Biochemist: The target is a phosphopantetheine binding protein from Myceligenerans.

Target sequence: MKAEKDERVDPGTMSAAIGETMGEVLGVAALGADEDFFARGGDSLRALEMVSRLGSHPAVPLARSSEAQSRLVESVFVDGTPAGLATVLTEFENH

Starting antibody Fv: VH: QVQLVESGPGRVKPSQTLSLTCTVSGDSVSSLFVSWNWIRQPAGKELEWIGRIYSSERTDYNPSLKSRVTISVDRSKNEFSLTLNSVTAADTAVYFCGRAFLNIGLDYWGQGTLVTVSS VL: AIQMTQSPSTLSASVGDRVTITCRASQDIYKLLAWYQQKPGKAPKLLIYDASNLQSGVPTRFSGSGSGTEFTLTISSLQPDDFASYYCQQYKSGATFGRGTKVEIK

Computed backbone of the complex, before any changes:
């Protein structure tokens, strides 16, 4: 492929970092891309903690702004998977 | 202390538009991580969520009402509003405004205002 | 849309009784459920969020449990102030309230 790789927006790297952060907050191993935060024992306050950590995570620069973080909190209730949240961030960036 | 106060006409004629405003004090309609909600309750009946608006002005509406509902915010007045088009007698209810932190429950409610739809 | 089925519709009880109210969700809502108390002519008051977390200022005789599709609100020893209507509400997708349970004096 001829496109220059942008490591900051690589969906797989973002998804993995989100899954690690979810695992840290829940006290379990990193969540796989399709594992739901609430299904793995999350709750609303831990969701806020997870999103807050993503806001300063070097592998998830798209979550830095408070507006992106607020959007993530809105989305985690509907699709709380690492892949789902990575998609939300990519779509937020493009709009 | 956060306070919410509903205002608007108590009576609306059928086929017309119901408009209500919620005035917010002790918090800002621009606050992140909260949503500003409208809920209604017909006499002796269940609570019905109408919809919500976020600081971004993004909205979510109850699918059963979505075609007739608009929720908006006025940041300069620190208010948010409900518009419900083409009302019928079935829209007669007490209307509440409410705040939800992280969408997890409505922790502050207005006192409610009765809106009667009648000729 | 997620439907909430609440039971019983009406419950007669005496002061001191243990009261249990149930809600069933039409699909898995994890623990994303709140309970409210509403007295006539008043706005609802939040009691419990995330199925089991007690809201600040709510007496400890109130407790919640459950996850997935089955949830309960328990009042361990009913007090005079507890005669009211109780509602559950899911917040996984939009918001849907149960039809309510009226707790009346026996």
């Amino acid at each position: 492929m001829k496109a220059e790789k942008d490591e900051r927006v690589d969906p797989g790297t973002m998804s993995a970092a989100i899954g690690e952060t979810m695992g840290e907050v829940l006290g379990v191993a990193a969540l796989g891309a399709d594992e739901d935060f609430f299904a793995r024992g999350g709750d609303s306050l831990r969701a806020l903690e997870m999103v807050s950590r993503l806001g300063s995570h070097p592998a998830v620069p798209l979550a830095r702004s408070s507006e992106a973080q607020s959007r993530l909190v809105e989305s985690v209730f509907v699709d709380g998977t690492p892949a789902g949240l990575a998609t939300v961030l990519t779509e937020f960036e493009n709009h | 202390q956060v306070q919410l106060v509903e205002s608007g006409p108590g009576r609306v004629k059928p086929s017309q538009t119901l408009s209500l405003t919620c005035t917010v004090s002790g918090d800002s309609v621009s606050s992140l991580f909260v949503s500003w909600n409208w809920i209604r309750q017909p006499a002796g009946k269940e609570l019905e969520w109408i919809g919500r608006i976020y600081s971004s002005e993004r909205t979510d509406y109850n699918p059963s009402l979505k075609s007739r509902v608009t929720i908006s915010v006025d940041r300069s007045k620190n208010e948010f509003s409900l518009t419900l088009n083409s009302v019928t007698a079935a829209d007669t209810a007490v209307y509440f405004c409410g705040r939800a932190f992280l969408n997890i429950g409505l922790d502050y409610w207005g006192q409610g205002t009765l809106v009667t739809v009648s000729s | 849309a997620i439907q909430m089925t609440q039971s019983p519709s009406t419950l007669s009880a005496s002061v001191g009784d243990r009261v249990t109210i149930t809600c069933r969700a039409s699909q898995d809502i994890y623990k994303l459920l709140a309970w409210y108390q509403q007295k006539p002519g008043k706005a609802p008051k939040l009691l419990i969020y995330d199925a089991s977390n007690l809201q600040s200022g709510v007496p400890t005789r109130f407790s919640g449990s459950g996850s997935g599709t089955e949830f309960t609100l328990t009042i361990s020893s009913l007090q005079p102030d507890d005669f009211a209507s109780y509602y559950c509400q899911q917040y996984k997708s939009g918001a849907t309230f149960g039809r309510g349970t009226k707790v009346e004096i026996k």

Structural biologist: Every structure and effect on binding here is a computed estimate, and none has been measured.

Biochemist: Numbering sequentially along the heavy (HC) and light (LC) chains, what does glutamate in place of HC Tyr54, in CDR-H2, do?

Structural biologist: It is predicted to bind more weakly. The tyrosine rests against target Glu74. Glutamate still reaches that residue, but gives up the ring and brings two negative charges together, both plausible costs.

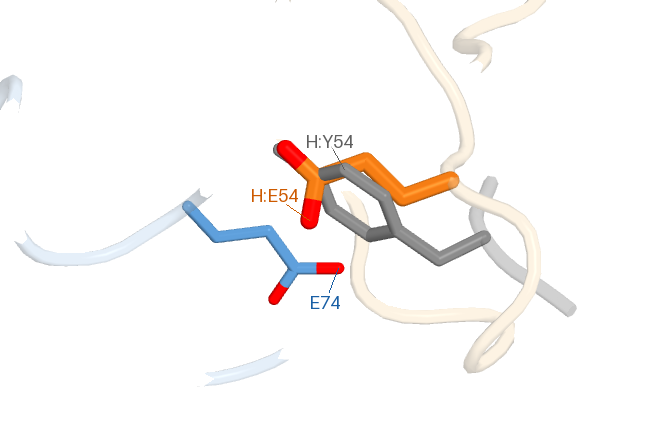
Glutamate (orange) in place of HC Tyr54 (gray), with target Glu74 (blue). Dashes in these pictures mark polar contacts in a single prediction; the text counts only contacts that most of the models share.

Biochemist: And asparagine in place of HC Arg58, in the same loop?

Structural biologist: It comes out behind in the prediction. Arginine forms a salt bridge with target Glu74, despite lying near the target's positive Arg71. Asparagine offers Glu74 only a hydrogen bond, probably a poorer substitute. HC Ile104 also loses target Phe77, and LC Tyr30 loses target Asp36.

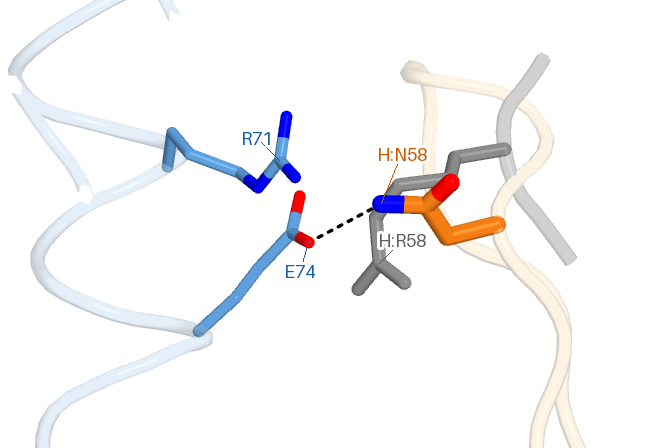
Asparagine in place of HC Arg58, with target Arg71 and Glu74.

Biochemist: What about serine in place of LC Asp50, in CDR-L2?

Structural biologist: A large predicted loss. Although close to the target's negative Asp43, the aspartate hydrogen bonds to both the backbone and side chain of target Ser44. Serine may be too short to do this, but the variant has no reliable modelled placement, so its contacts are unknown.

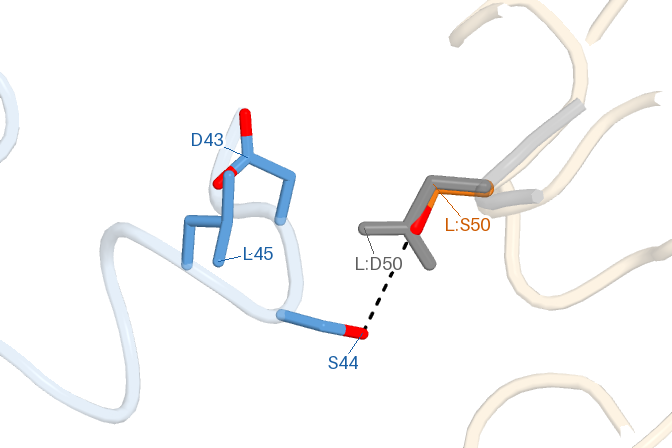
Serine in place of LC Asp50, with target Asp43, Ser44 and Leu45.

Biochemist: How does aspartate in place of LC Tyr30, in CDR-L1, fare?

Structural biologist: The predicted effect is strongly negative. Tyrosine lies across target Asp36, Phe38 and Ala39. Aspartate keeps only the Phe38 packing and puts its charge near Asp36, so it likely fits this patch poorly. LC Asp50 also stops nestling against target Ser44, and LC Tyr91 against target Phe77.

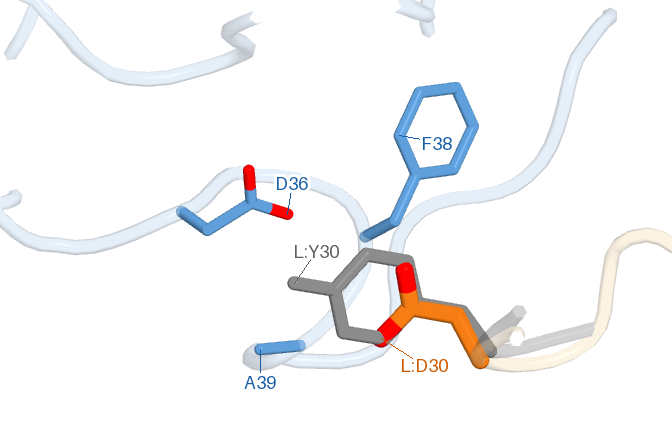
Aspartate in place of LC Tyr30, with target Asp36, Phe38 and Ala39.

Biochemist: Suppose we have lysine in place of HC Arg58.

Structural biologist: That is predicted to be harmful. Lysine keeps the charge but only grazes target Arg71 and Glu74, and the salt bridge disappears. Arginine's longer reach and broad guanidinium group seem to matter.

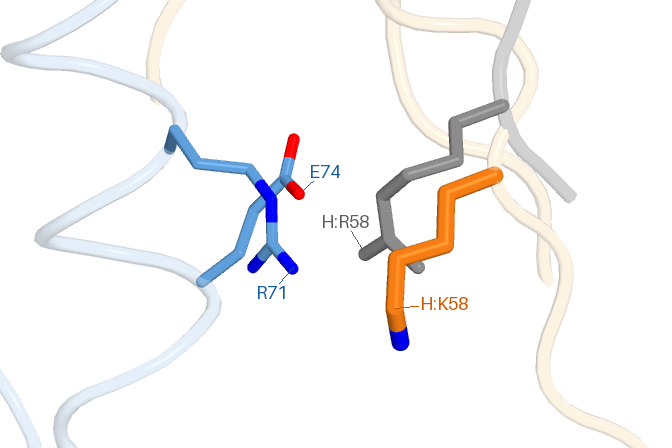
Lysine in place of HC Arg58, with target Arg71 and Glu74.

Biochemist: And aspartate in place of HC Arg58?

Structural biologist: A predicted loss. The salt bridge switches to target Arg71, leaving a like charge near target Glu74, and HC Ile104 loses target Phe77. Pairing with Glu74 appears to be the more valuable arrangement.

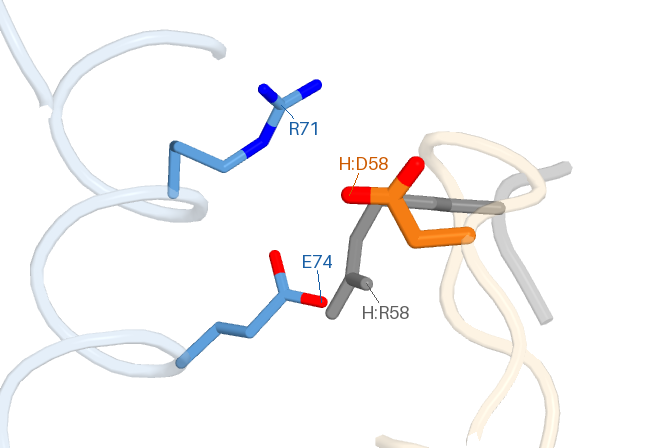
Aspartate in place of HC Arg58, with target Arg71 and Glu74.

Biochemist: What does valine in place of LC Tyr49, a framework residue, do?

Structural biologist: It is predicted to bind more tightly and becomes the running best. Tyrosine only brushes target Leu45, valine makes no lasting target contact, and HC Phe33 loses target Leu48. These contacts don't explain the gain, though removing a bulky ring may let neighbors settle.

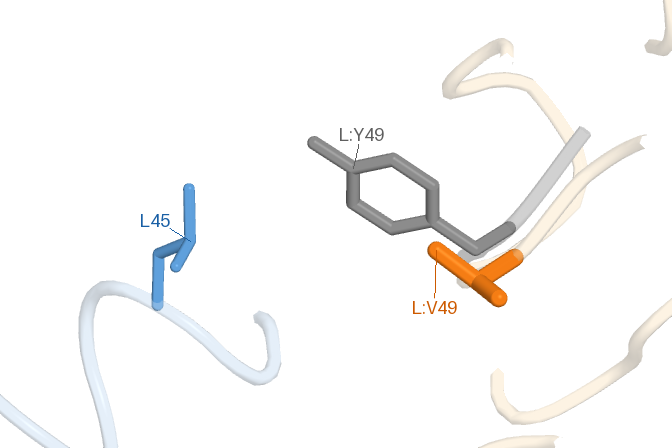
Valine in place of LC Tyr49, with target Leu45.

Biochemist: With LC Val49 carried forward, what about tryptophan in place of LC Tyr30?

Structural biologist: It comes out far behind in the prediction. Tryptophan covers the same target residues, Asp36, Phe38 and Ala39, and HC Asn103 gains contact with target Phe77. The contacts leave the loss unexplained; perhaps the patch needs tyrosine's particular shape or hydroxyl.

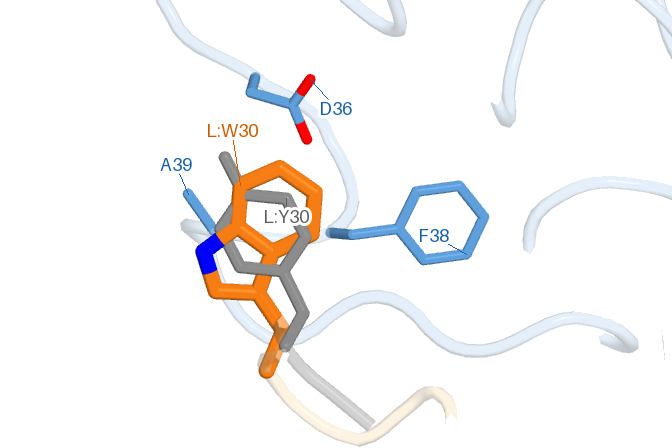
Tryptophan in place of LC Tyr30, with target Asp36, Phe38 and Ala39.

Biochemist: And isoleucine in place of LC Tyr30?

Structural biologist: The predicted effect is strongly negative. Isoleucine keeps target Phe38 and Ala39 but misses Asp36, while HC Phe33 regains target Leu48. Hydrophobicity alone apparently cannot stand in for tyrosine.

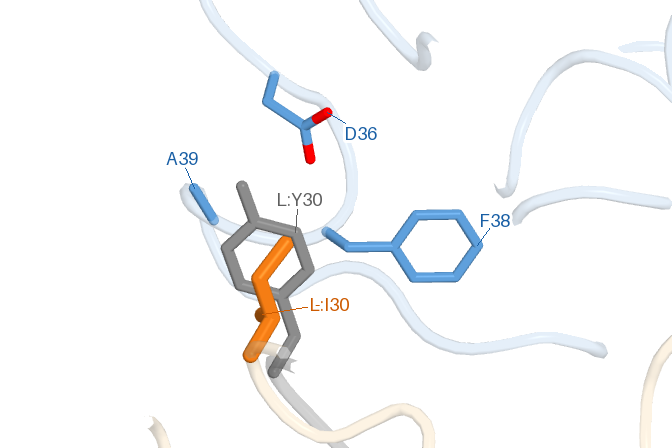
Isoleucine in place of LC Tyr30, with target Asp36, Phe38 and Ala39.

Biochemist: What happens with serine in place of HC Phe33, in CDR-H1?

Structural biologist: It is predicted to bind much more weakly. The ring lies along a target helix at Gln69, Ser70 and Val73, and the residue makes a backbone hydrogen bond to Ser70. Serine merely skims Ser70, which HC Leu32 also loses. New contacts from HC Phe101 to target Leu48 and HC Asn103 to target Phe77 apparently cannot replace the ring's broad surface.

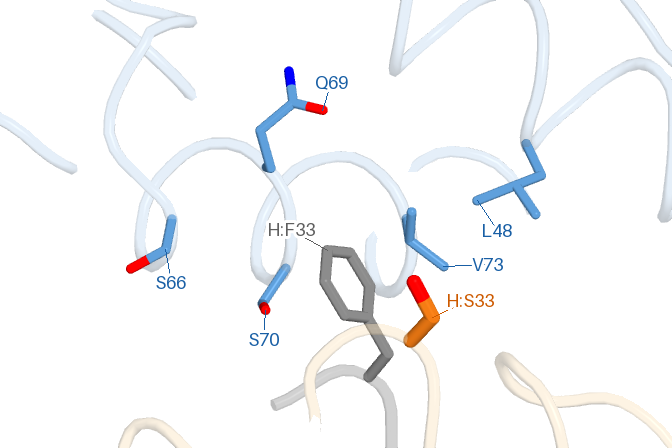
Serine in place of HC Phe33, with target Leu48, Gln69, Ser70 and Val73.

Biochemist: How about arginine in place of HC Tyr54?

Structural biologist: A large predicted loss. Arginine stays against target Glu74 and adds a salt bridge, and HC Asn103 picks up target Phe77. However, HC Phe33 loses its backbone hydrogen bond to target Ser70, and HC Ile104 loses Phe77. Since both charges fare worse here, the neutral ring is probably what counts.

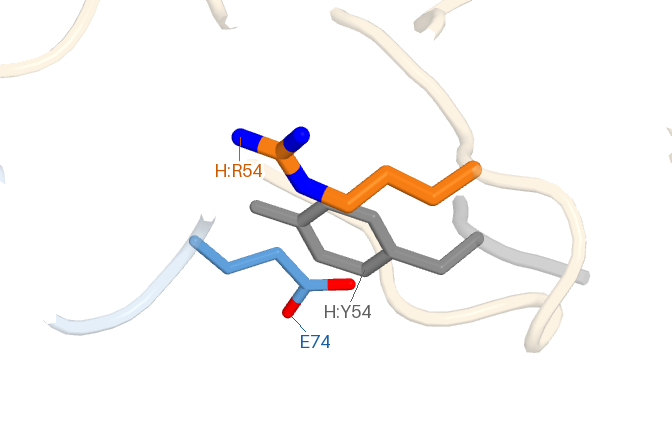
Arginine in place of HC Tyr54, with target Glu74.

Biochemist: What does valine in place of HC Leu102, in CDR-H3, do?

Structural biologist: It is predicted to be harmful. Leucine touches target Leu48 and Val73, whereas valine trades Leu48 for Phe77. HC Phe101 takes up Leu48, and HC Asn103 reaches Phe77. Valine branches close to the backbone, which may sit awkwardly in this loop.

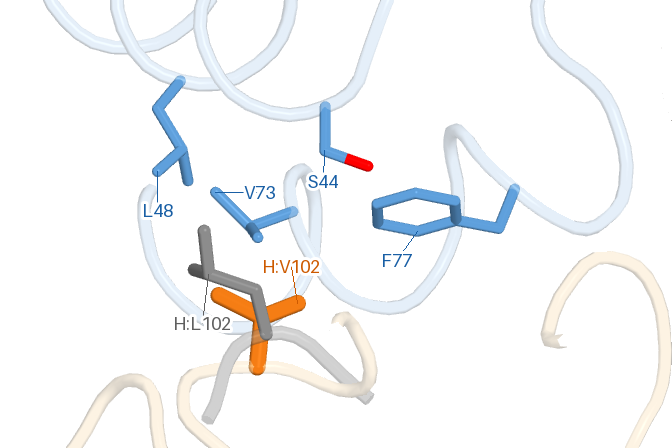
Valine in place of HC Leu102, with target Leu48, Val73 and Phe77.

Biochemist: And isoleucine in place of HC Leu102?

Structural biologist: It comes out behind in the prediction. Isoleucine meets target Val73, Glu74 and Phe77, again leaving Leu48 to HC Phe101. It is leucine's size but branches like valine, which points to shape as the problem.

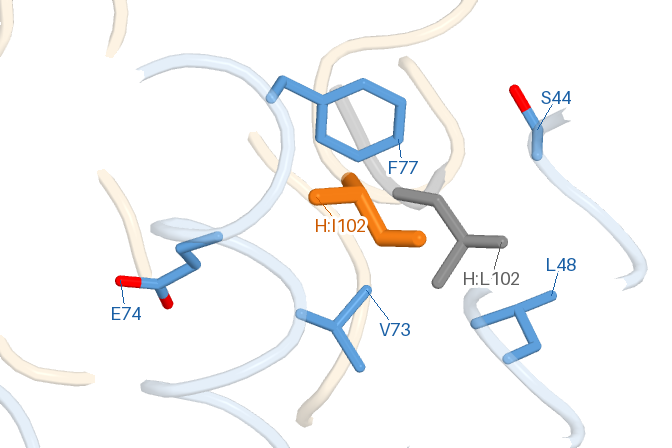
Isoleucine in place of HC Leu102, with target Leu48, Val73, Glu74 and Phe77.

Biochemist: What about alanine in place of HC Leu102?

Structural biologist: A predicted gain, and this step gives the new running best. Alanine lets go of target Val73 but keeps Leu48, and LC Tyr91 gains a hydrogen bond to target Ser44. A small, unbranched side chain may let the surfaces settle together better.

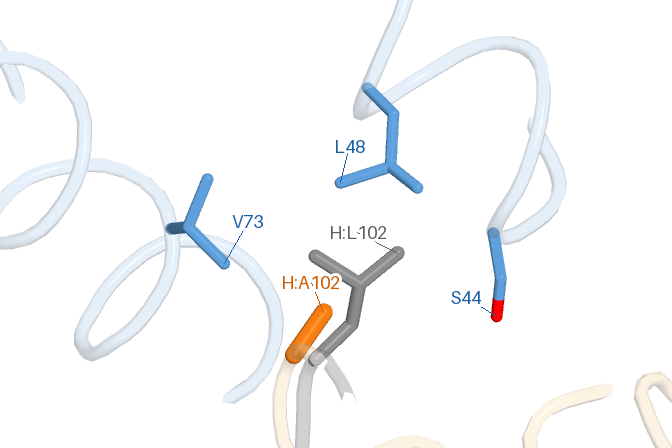
Alanine in place of HC Leu102, with target Ser44, Leu48 and Val73.

Biochemist: With HC Ala102 also carried forward, how does isoleucine in place of LC Tyr30 fare?

Structural biologist: It is predicted to bind far more weakly here too. Of tyrosine's target partners, only Phe38 remains. CDR-H3 gains contacts with target Leu48, Phe77 and the Glu74 backbone, while LC Asp50 moves away from target Asp43 and LC Tyr91 loses its hydrogen bond to target Ser44. Tyr30 may help hold the light chain in position.

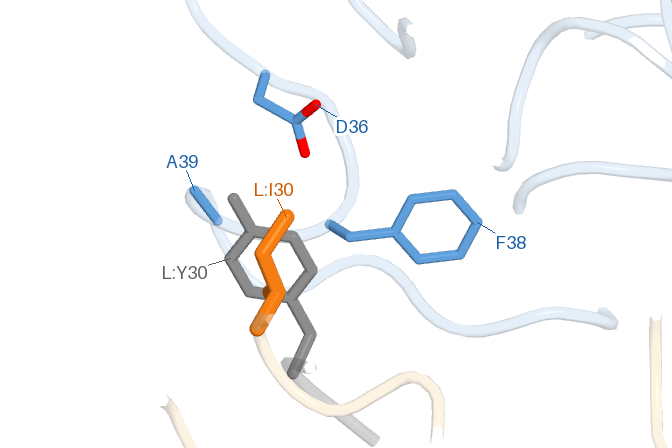
Isoleucine in place of LC Tyr30, with target Asp36, Phe38 and Ala39.

Biochemist: And asparagine in place of LC Asp50?

Structural biologist: The mutation is predicted to be harmless but no better, so the running best keeps aspartate. Asparagine preserves the hydrogen bonds to target Ser44 and still touches target Asp43, without the like charge. HC Ile104 gains target Leu48, while LC Tyr30 loses target Asp36. The hydrogen bonds seem to matter more than the charge.

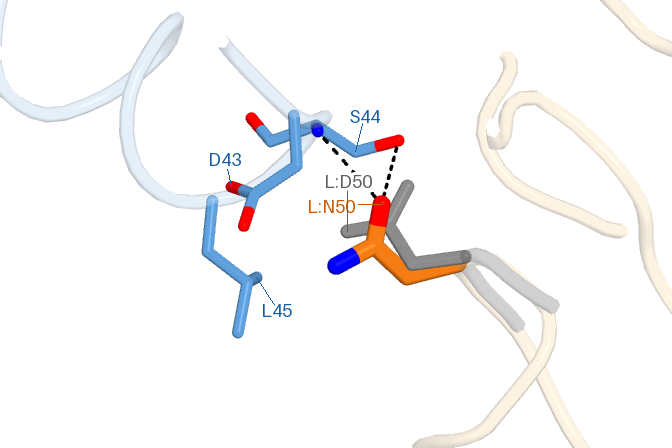
Asparagine in place of LC Asp50, with target Asp43, Ser44 and Leu45.

Biochemist: What about leucine in place of LC Asp50?

Structural biologist: The predicted effect is strongly negative. The variant cannot be placed with confidence, so any explanation is tentative. Leucine is roughly aspartate's size, but its side chain cannot hydrogen bond to target Ser44.

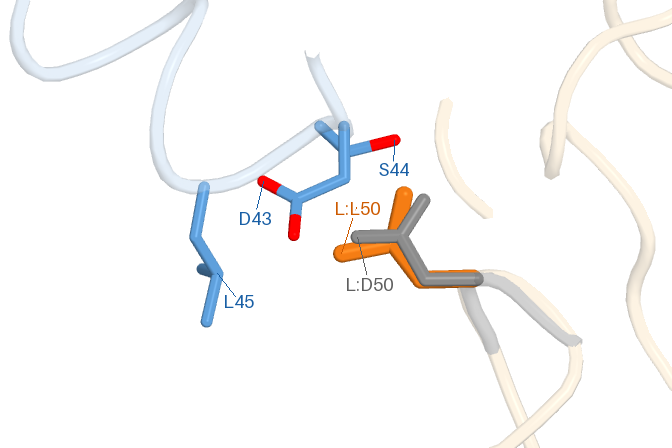
Leucine in place of LC Asp50, laid onto the earlier design's pose, with target Asp43, Ser44 and Leu45.

Biochemist: Which design is best overall?

Structural biologist: The one with valine in place of LC Tyr49 and alanine in place of HC Leu102. It comes out far ahead of the start in the prediction, with a confidently modelled interface.

Its sequence: VH: QVQLVESGPGRVKPSQTLSLTCTVSGDSVSSLFVSWNWIRQPAGKELEWIGRIYSSERTDYNPSLKSRVTISVDRSKNEFSLTLNSVTAADTAVYFCGRAFANIGLDYWGQGTLVTVSS VL: AIQMTQSPSTLSASVGDRVTITCRASQDIYKLLAWYQQKPGKAPKLLIVDASNLQSGVPTRFSGSGSGTEFTLTISSLQPDDFASYYCQQYKSGATFGRGTKVEIK

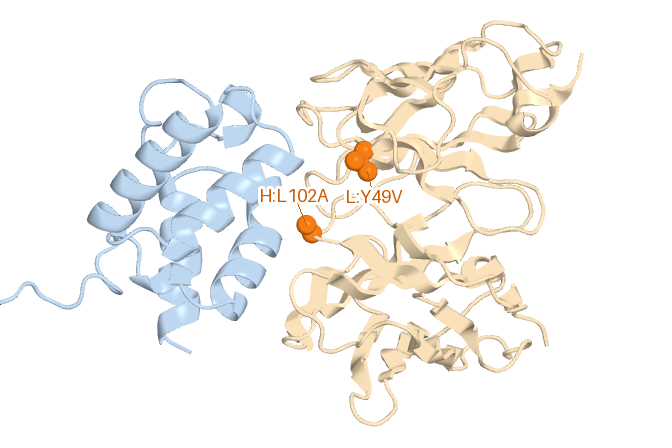
The final complex, with the target pale blue, the binder pale orange and the side chains that differ from the start as orange spheres.

Biochemist: So what does this target want from a binder?

Structural biologist: The predictions favor aromatic rings in three places: tyrosine at LC 30 over target Asp36, Phe38 and Ala39, phenylalanine at HC 33 along target Gln69, Ser70 and Val73, and tyrosine at HC 54 against target Glu74. They also favor arginine at HC 58 to pair with Glu74, and aspartate or asparagine at LC 50 to hydrogen bond with target Ser44. HC Ile104, LC Leu32 and LC Tyr91 surround target Phe77 in the model, though none is varied here.

Smaller side chains are favored at two positions, valine at LC 49 and alanine at HC 102 beside target Leu48. The predictions argue against branching near the backbone at HC 102, either charge at HC 54, serine or leucine at LC 50, and assuming that a similar residue will do, such as lysine for HC Arg58 or tryptophan for LC Tyr30.